Ranking antibody variants against a BamD-like protein

The target is an outer membrane lipoprotein BamD-like domain-containing protein from Nitrospirota, and the sequence used here may be one domain of it. The site is mostly helical, with a mix of charged, polar and hydrophobic side chains. All structures and outcomes here are computed, and none comes from a binding measurement.

Target sequence: MLSASQGWQFWNSMGDITSTSDPFKLLNLANEFDRAGVLTYAIELYIKILDQYPDTLEAVAARLAVFLIAKRYENEGNKETAISLVRKVTVIANENC

Starting antibody Fv: VH: QVQLQESGPGLVKPSETLSLTCTVSGFEVGVLPLHWVRQAPGKGLEWLGVIGVTGTSNYNTPFTSRLTISVDTSKNQFSLKLSSVTAADTAVYYCARERGNAFDHWGQGTLVTVSS VL: EIVLTQSPDFQSVTPKEKVTITCRASQSVKNYLHWYQQKPDQSPKLLIKHASTLESGIPSRFSGSGSGTDFTLTINSLEAEDAATYYCQQTKSELLTFGQGTKLEIK

This is the structural model for those sequences.
């Protein structure tokens, strides 16, 4: 798990990757963070895909991944975090209409 | 309608902390990345930092030791604190929303003067 | 740090003429290059995103081109209201940077 100071270093080191126009690479990286349990970074990258590449297969996969993360939070009793995640996805979809 | 508006004191003494708030309406803070940008009088735009959708932040290199960006979801606001200010920190400060990688909405800006 | 250098710094132009502003990046930014317009005493306004995509509500006389390191903002048939300072911005790097600005005035 990354701490707050490691989160700052993550943003610095991952800037070029998260700025890429290749949604497949972004999705692969997000999935790696998800599998590693670094959910804040996974969520950041999934949301970036939804915002920047809304009409792609990668966006479909990213939406599903965020919903599965939300379900995991709900199953752990953290309903507020789950609701917040679903709301983020919903608001992004409305902003892209 | 998406709107961002900066607020805070216009005068700050040297060595003190500059503190600004951006009030957001028309969308929920924490859904898209939010940025602070400043512009010294007669100069260009300078990016200060961003707070992401999970509350993680990233700051421009000269500001890493002095800058804090935070969010208050209950007030739909995000804020900037810049410590140990000098006259070089005199600028118009803008908050901005990132959507689709570009800054699609900006606040109107607030001038902060650092002076004794 | 990716440095963006705009040319010219200042240009005085005649209405109805074509205006070209350039932005050169110190390393490739692919198409992660955006253009903003800032009129006196106003906040910046997004014109062009991803080098060439016109933002909704921006007049079609504005266009952008380029990729990699060399980018151009073009105003076809300049209007008086286009007098402003124009900035390019790169978002390829997590350390976001702006060009120094190009000020346009009407003759």
């Amino acid at each position: 798990m990354l701490s707050a100071s490691q989160g700052w270093q993550f943003w610095n080191s991952m800037g070029d990757i998260t700025s890429t126009s290749d949604p497949f690479k972004l999705l692969n990286l997000a999935n790696e963070f998800d599998r590693a349990g670094v959910l804040t970074y996974a969520i950041e990258l999934y949301i970036k895909i939804l915002d920047q590449y809304p009409d792609t297969l990668e966006a479909v996969a990213a939406r599903l991944a965020v919903f599965l993360i939300a379900k995991r939070y709900e199953n752990e009793g953290n309903k507020e975090t789950a609701i917040s995640l679903v709301r983020k996805v919903t608001v992004i979809a409305n902003e892209n209409c | 309608q998406v709107q961002l508006q900066e607020s805070g004191p216009g005068l700050v003494k040297p060595s003190e902390t500059l503190s600004l708030t951006c009030t957001v309406s028309g969308f929920e803070v924490g859904v898209l990345p939010l940025h602070w940008v400043r512009q010294a009088p007669g100069k260009g735009l300078e990016w200060l930092g961003v707070i992401g959708v999970t509350g993680t932040s990233n700051y421009n290199t000269p500001f890493t030791s002095r800058l804090t960006i935070s969010v208050d979801t209950s007030k739909n606001q995000f804020s900037l604190k810049l410590s140990s200010v000098t006259a070089a920190d005199t600028a118009v400060y803008y908050c901005a929303r990132e959507r689709g990688n570009a800054f699609d909405h900006w606040g109107q800006g607030t001038l902060v003067t650092v002076s004794s | 740090e990716i440095v963006l250098t705009q040319s010219p710094d200042f240009q005085s132009v005649t209405p109805k003429e074509k205006v070209t502003i350039t932005c050169r990046a110190s390393q490739s930014v692919k198409n992660y290059l955006h253009w903003y317009q800032q009129k006196p005493d106003q906040s910046p306004k997004l014109l062009i995103k991803h080098a060439s995509t016109l933002e909704s509500g921006i007049p079609s006389r504005f266009s952008g081109s380029g990729s990699g390191t060399d980018f151009t903002l073009t105003i076809n048939s300049l209007e008086a209201e286009d007098a402003a300072t124009y900035y390019c911005q790169q978002t390829k790097s997590e350390l976001l940077t702006f060009g120094q600005g190009t000020k346009l005035e009407i003759k």

Heavy-chain residues carry the prefix H:, light-chain residues carry L:, and target residues have no prefix. Numbering is sequential along each chain. Every trial modifies the incumbent, the best design so far, and is compared with it.

Trial 1. Problem: What does Y to N at position L:32 do? Solution: It ranks better and becomes the incumbent. In CDR-L1, the tyrosine rests against S21 and hydrogen-bonds to Y53. Asparagine hydrogen-bonds to S21 instead, and L:K92 gains packing against S19. A compact polar group may fit this target loop more comfortably than a ring.

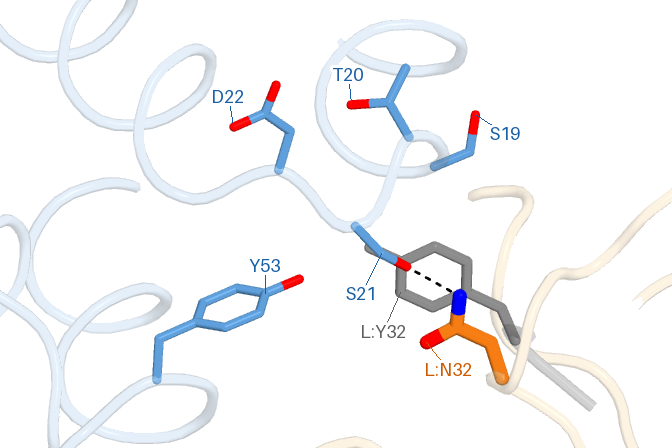
Y to N at L:32 near S19, S21 and Y53, with the old side chain gray, the new one orange and target residues blue. Each close-up shows one of several predicted models, with close polar atoms joined by dashes; some don't hold up in repeat predictions, and the text doesn't count them.

Trial 2. Problem: How does E to R at position H:28 fare? Solution: It ranks far worse and is discarded. This CDR-H1 glutamate forms a salt bridge with R87, whereas the arginine cannot be placed reliably. Replacing an attractive pair with two positive charges is the likely cost.

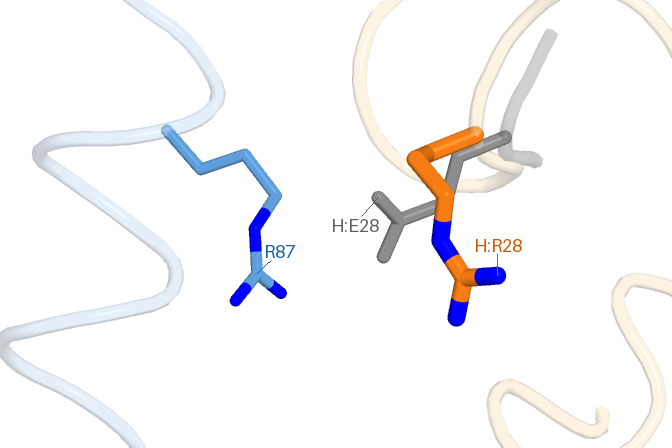
E to R at H:28, with R87.

Trial 3. Problem: What follows from N to D at position H:101? Solution: It is predicted to be tolerated, without displacing the incumbent. Both side chains lie against Q52 from CDR-H3. Aspartate adds a hydrogen bond to Q52 while H:E98 loses its own, so the changes may cancel.

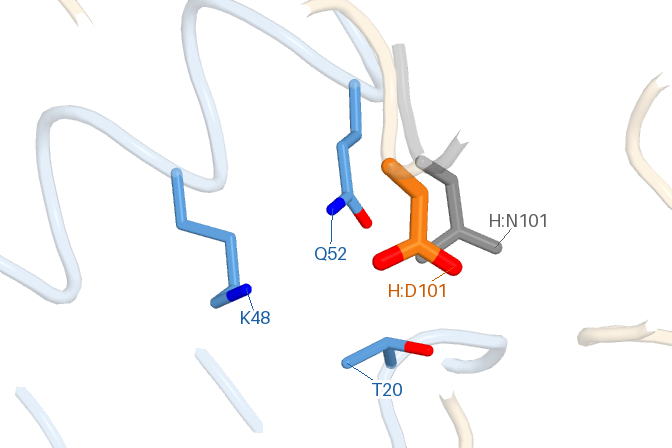
N to D at H:101, with T20, K48 and Q52.

Trial 4. Problem: What about G to R at position H:100? Solution: It scores far above the incumbent and is kept. Glycine offers only a backbone hydrogen bond to D51. Arginine retains it, lies against D51 and P54, and adds hydrogen bonds to N96 and the D51 backbone. Its reach apparently lets CDR-H3 engage two stretches of the target at once.

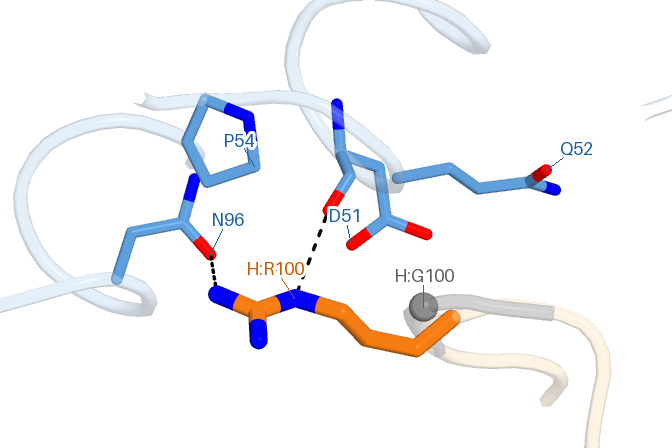
G to R at H:100, with D51, P54 and N96.

Trial 5. Problem: Where does L to Y at position H:32 rank? Solution: It ranks better and is carried forward. Tyrosine preserves this CDR-H1 position's contacts with D51 and I92 and extends to E95, although H:R97 loses its salt bridge there. A ring with a polar tip plausibly suits this partly hydrophobic, partly acidic patch.

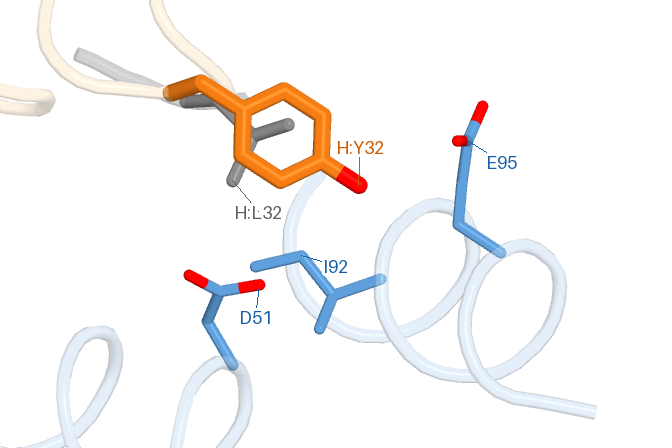
L to Y at H:32, with D51, I92 and E95.

Trial 6. Problem: What happens with N to Y at position L:32? Solution: The reversal ranks worse, so asparagine stays. By now asparagine only grazes S19, T20 and S21. Tyrosine presses against T20 and hydrogen-bonds to its backbone and to Y53, while the H:S57 backbone gains a bond to W8. These added contacts do not explain the decline, but the preference matches trial 1.

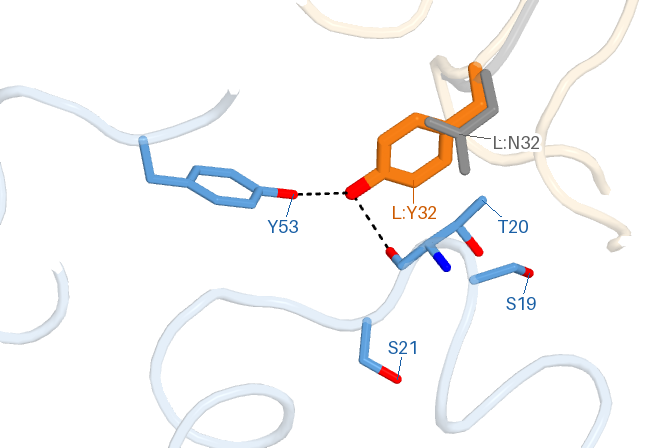
N to Y at L:32, with T20, S21 and Y53.

Trial 7. Problem: How does R to G at position H:100 compare? Solution: It scores below the incumbent, which keeps arginine. The backbone hydrogen bond to D51 survives, but the side chain's bonds and packing with D51 and N96 disappear. This supports the idea that the side chain itself contributes.

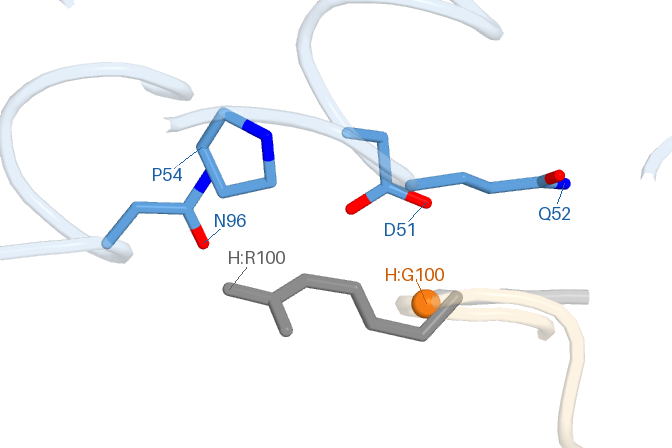
R to G at H:100, with D51, P54 and N96.

Trial 8. Problem: What is the effect of V to Y at position H:31? Solution: It is predicted to be damaging and is dropped. Valine sits against hydrophobic V91 and I92, whereas tyrosine contacts R87, K88 and V91. The H:E28 salt bridge to R87 and the H:Y32 packing against E95 are lost, suggesting that the ring disturbs its CDR-H1 neighbors.

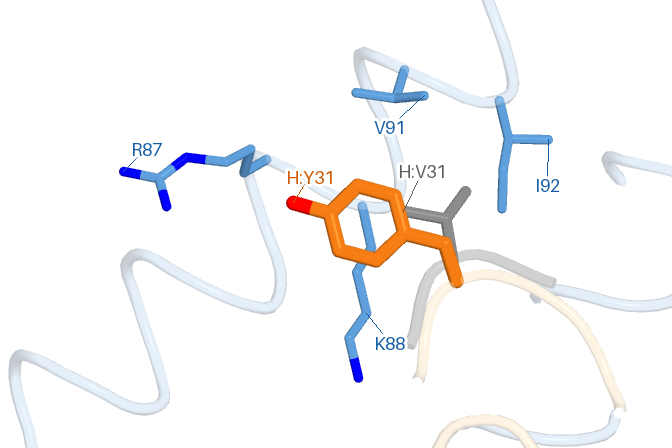
V to Y at H:31, with R87, K88, V91 and I92.

Trial 9. Problem: What comes of pairing R to K at position H:97 with K to L at position L:92? Solution: The pair ranks worse, and neither is kept. In CDR-H3, a faint contact with E95 gives way to no stable contact. In CDR-L3, lysine brushes G15, D16 and S19, while leucine brushes T18, T20 and S21. Losing a positive charge near D16 might matter, but the two effects cannot be separated.

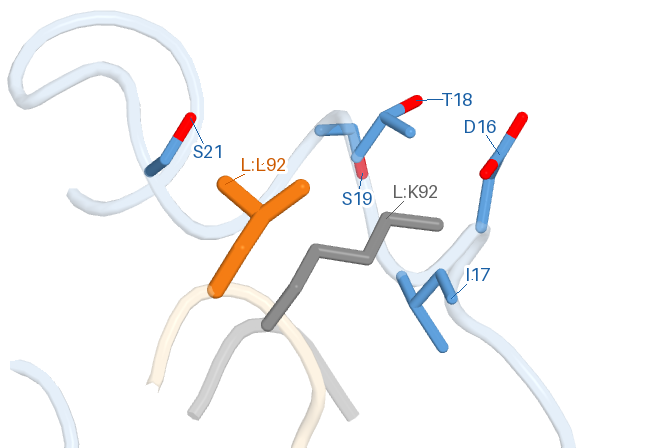
K to L at L:92, with D16, T18, S19 and S21.

Trial 10. Problem: What does E to S at position L:94 do? Solution: It scores about level with the incumbent, which stays. This CDR-L3 glutamate packs against W11, hydrogen-bonds to it and forms a salt bridge with K48. Serine merely skims N12, so those interactions may bring little net benefit.

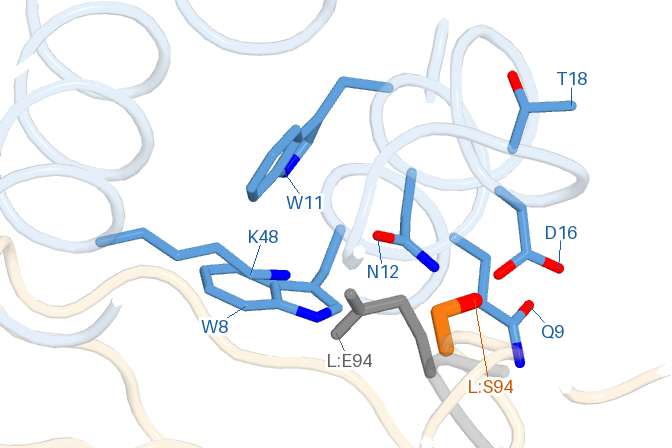
E to S at L:94, with W11, N12 and K48.

Trial 11. Problem: How does N to G at position H:101 fare? Solution: It is predicted to be tolerated but is not adopted. Packing against Q52 dwindles to glancing contact with D51 and Q52. Together with trial 3, this suggests that little depends on the asparagine side chain.

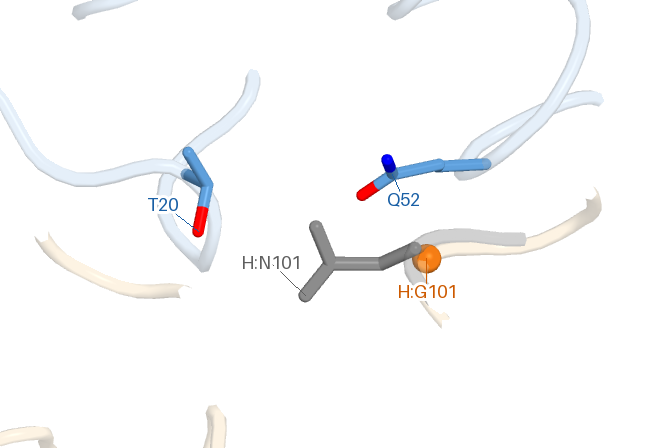
N to G at H:101, with T20 and Q52.

Trial 12. Problem: What about E to F at position L:94? Solution: It ranks about the same, leaving the incumbent in place. Phenylalanine trades the W11 and K48 interactions for packing against G15, and H:E98 takes up a salt bridge with K48. The position appears to accept very different chemistries.

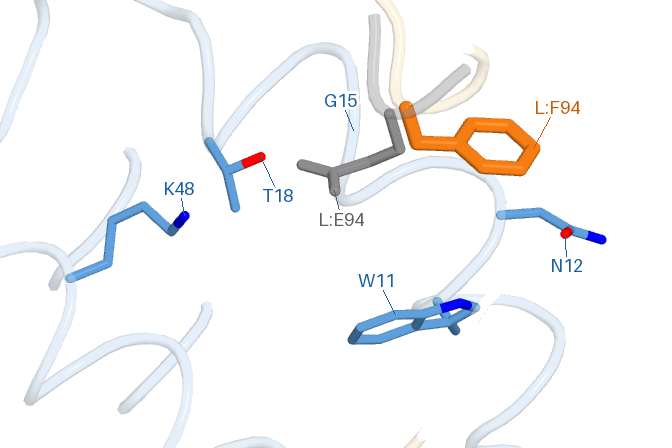
E to F at L:94, with W11, G15 and K48.

Trial 13. Problem: Where does V to T at position H:53 rank? Solution: It ranks worse, so CDR-H2 keeps valine, which nestles against E44 and I47. Threonine retains the I47 contact and the backbone bond to E44 but loses the E44 packing. New hydrogen bonds link it to E44 and K88, and H:T54 to the T40 backbone. These may not repay the cost of burying a hydroxyl where a methyl fitted.

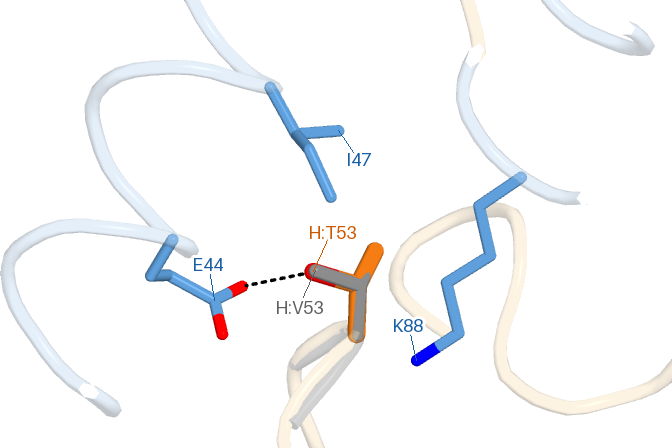
V to T at H:53, with E44, I47 and K88.

Trial 14. Problem: What follows from T to Y at position H:54? Solution: It scores far below the incumbent and is rejected. Both residues contact T40, I43 and E44. Tyrosine also reaches T81, L85 and Y73, and H:T56 gains contacts with T40 and E44, but the H:54 side-chain hydrogen bond to E44 disappears. That loss, or strain from accommodating the ring, may outweigh the wider contact.

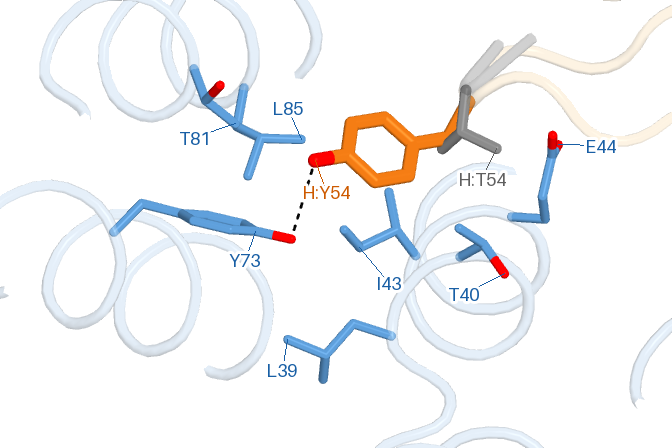
T to Y at H:54, with T40, I43, E44, Y73, T81 and L85.

Trial 15. Problem: How does V to I at position H:53 compare? Solution: It ranks far worse, and valine remains. Like threonine, isoleucine touches I47 and bonds through its backbone to E44 and K88, yet loses the E44 packing. Both results suggest a need for valine's particular fit, though the contacts do not explain the size of this drop.

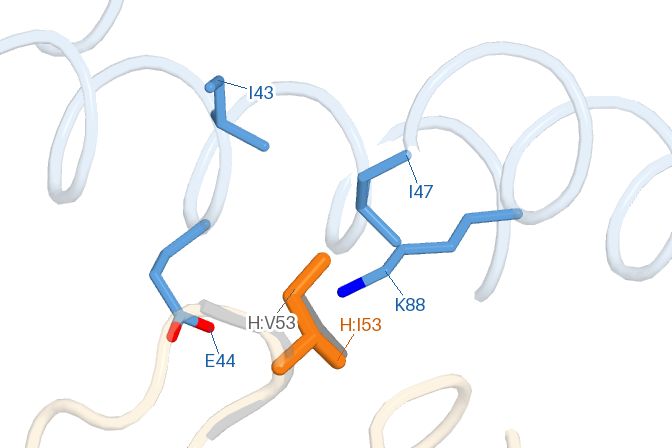
V to I at H:53, with E44, I47 and K88.

Trial 16. Problem: What comes of combining F to L at position H:27 with T to I at position H:56? Solution: The pair is predicted to be advantageous, and both are kept. At H:27, phenylalanine has no lasting target contact and leucine only grazes V91. At H:56, threonine touches Y41 and hydrogen-bonds to E44, while isoleucine settles against G7, F10, W11, T40 and Y41. Elsewhere, H:N58 gains packing with W11 and L:K92 with S19, H:R97 regains its E95 salt bridge, and H:N101 loses its Q52 packing. Covering the aromatic patch is a plausible benefit, but neither substitution is tested alone.

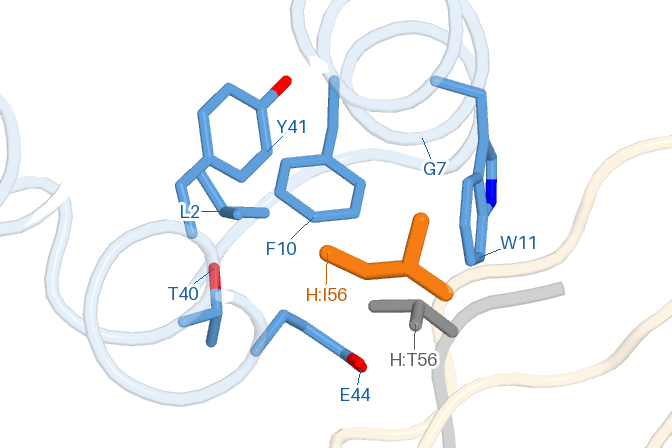
T to I at H:56, with G7, F10, W11, T40 and Y41.

Trial 17. Problem: What happens with R to K at position H:100 plus E to M at position L:94? Solution: The pair ranks about the same and is not adopted. Lysine reproduces arginine's contacts with D51 and N96. The glutamate now rests against W11 and G15, of which methionine keeps only W11, and H:I56 loses its F10 contact. Lysine seems a workable stand-in, although offsetting effects remain possible.

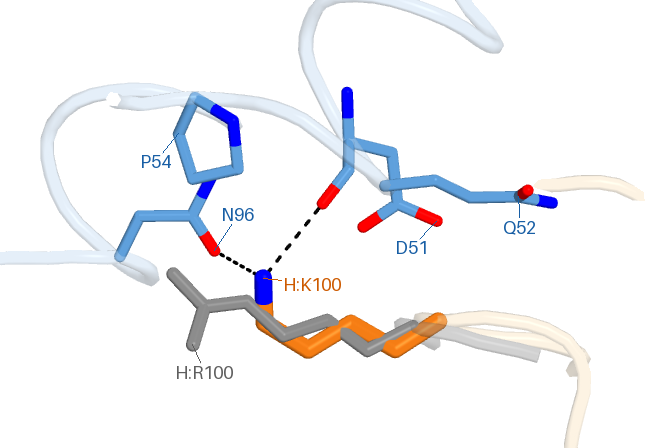
R to K at H:100, with D51 and N96.

The best design overall comes from trial 16. It carries H:L27, H:Y32, H:I56, H:R100 and L:N32, ranks far better than the start, and has a confidently predicted interface.

Final design: VH: QVQLQESGPGLVKPSETLSLTCTVSGLEVGVYPLHWVRQAPGKGLEWLGVIGVTGISNYNTPFTSRLTISVDTSKNQFSLKLSSVTAADTAVYYCARERRNAFDHWGQGTLVTVSS VL: EIVLTQSPDFQSVTPKEKVTITCRASQSVKNNLHWYQQKPDQSPKLLIKHASTLESGIPSRFSGSGSGTDFTLTINSLEAEDAATYYCQQTKSELLTFGQGTKLEIK

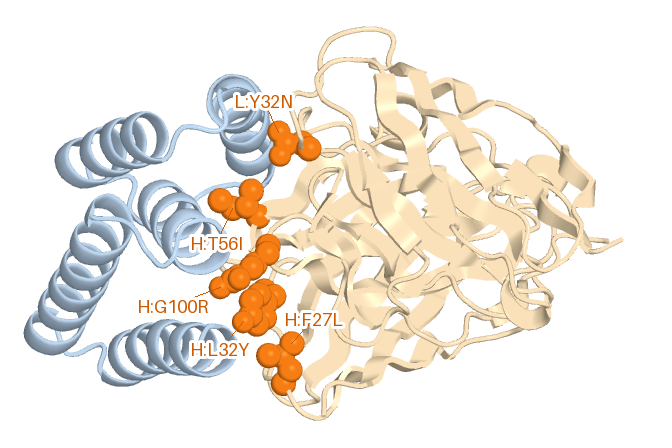
The final complex, with the target pale blue, the binder pale orange and side chains that differ from the start as orange spheres.

For this target, the predictions favor an interface carried mainly by the heavy chain. In CDR-H1, that means an acid at H:28 facing R87, a compact hydrophobic residue at H:31 against V91 and I92, and tyrosine at H:32 spanning D51, I92 and E95. In CDR-H2, they favor valine at H:53 and threonine at H:54 around E44, with isoleucine at H:56 on the aromatic patch, a choice tested only alongside leucine at H:27. In CDR-H3, they favor a long, basic side chain at H:100 reaching D51 and N96, while H:R97 and H:R99 pair with E95.

Asparagine is preferred to tyrosine at L:32, whereas L:94 and H:101 tolerate the substitutions tried. The predictions disfavor arginine at H:28, bulky rings at H:31 or H:54, glycine at H:100, the pairing of H:K97 with L:L92, and even conservative changes at H:53. Around E44 especially, they appear to favor a close fit over extra contacts.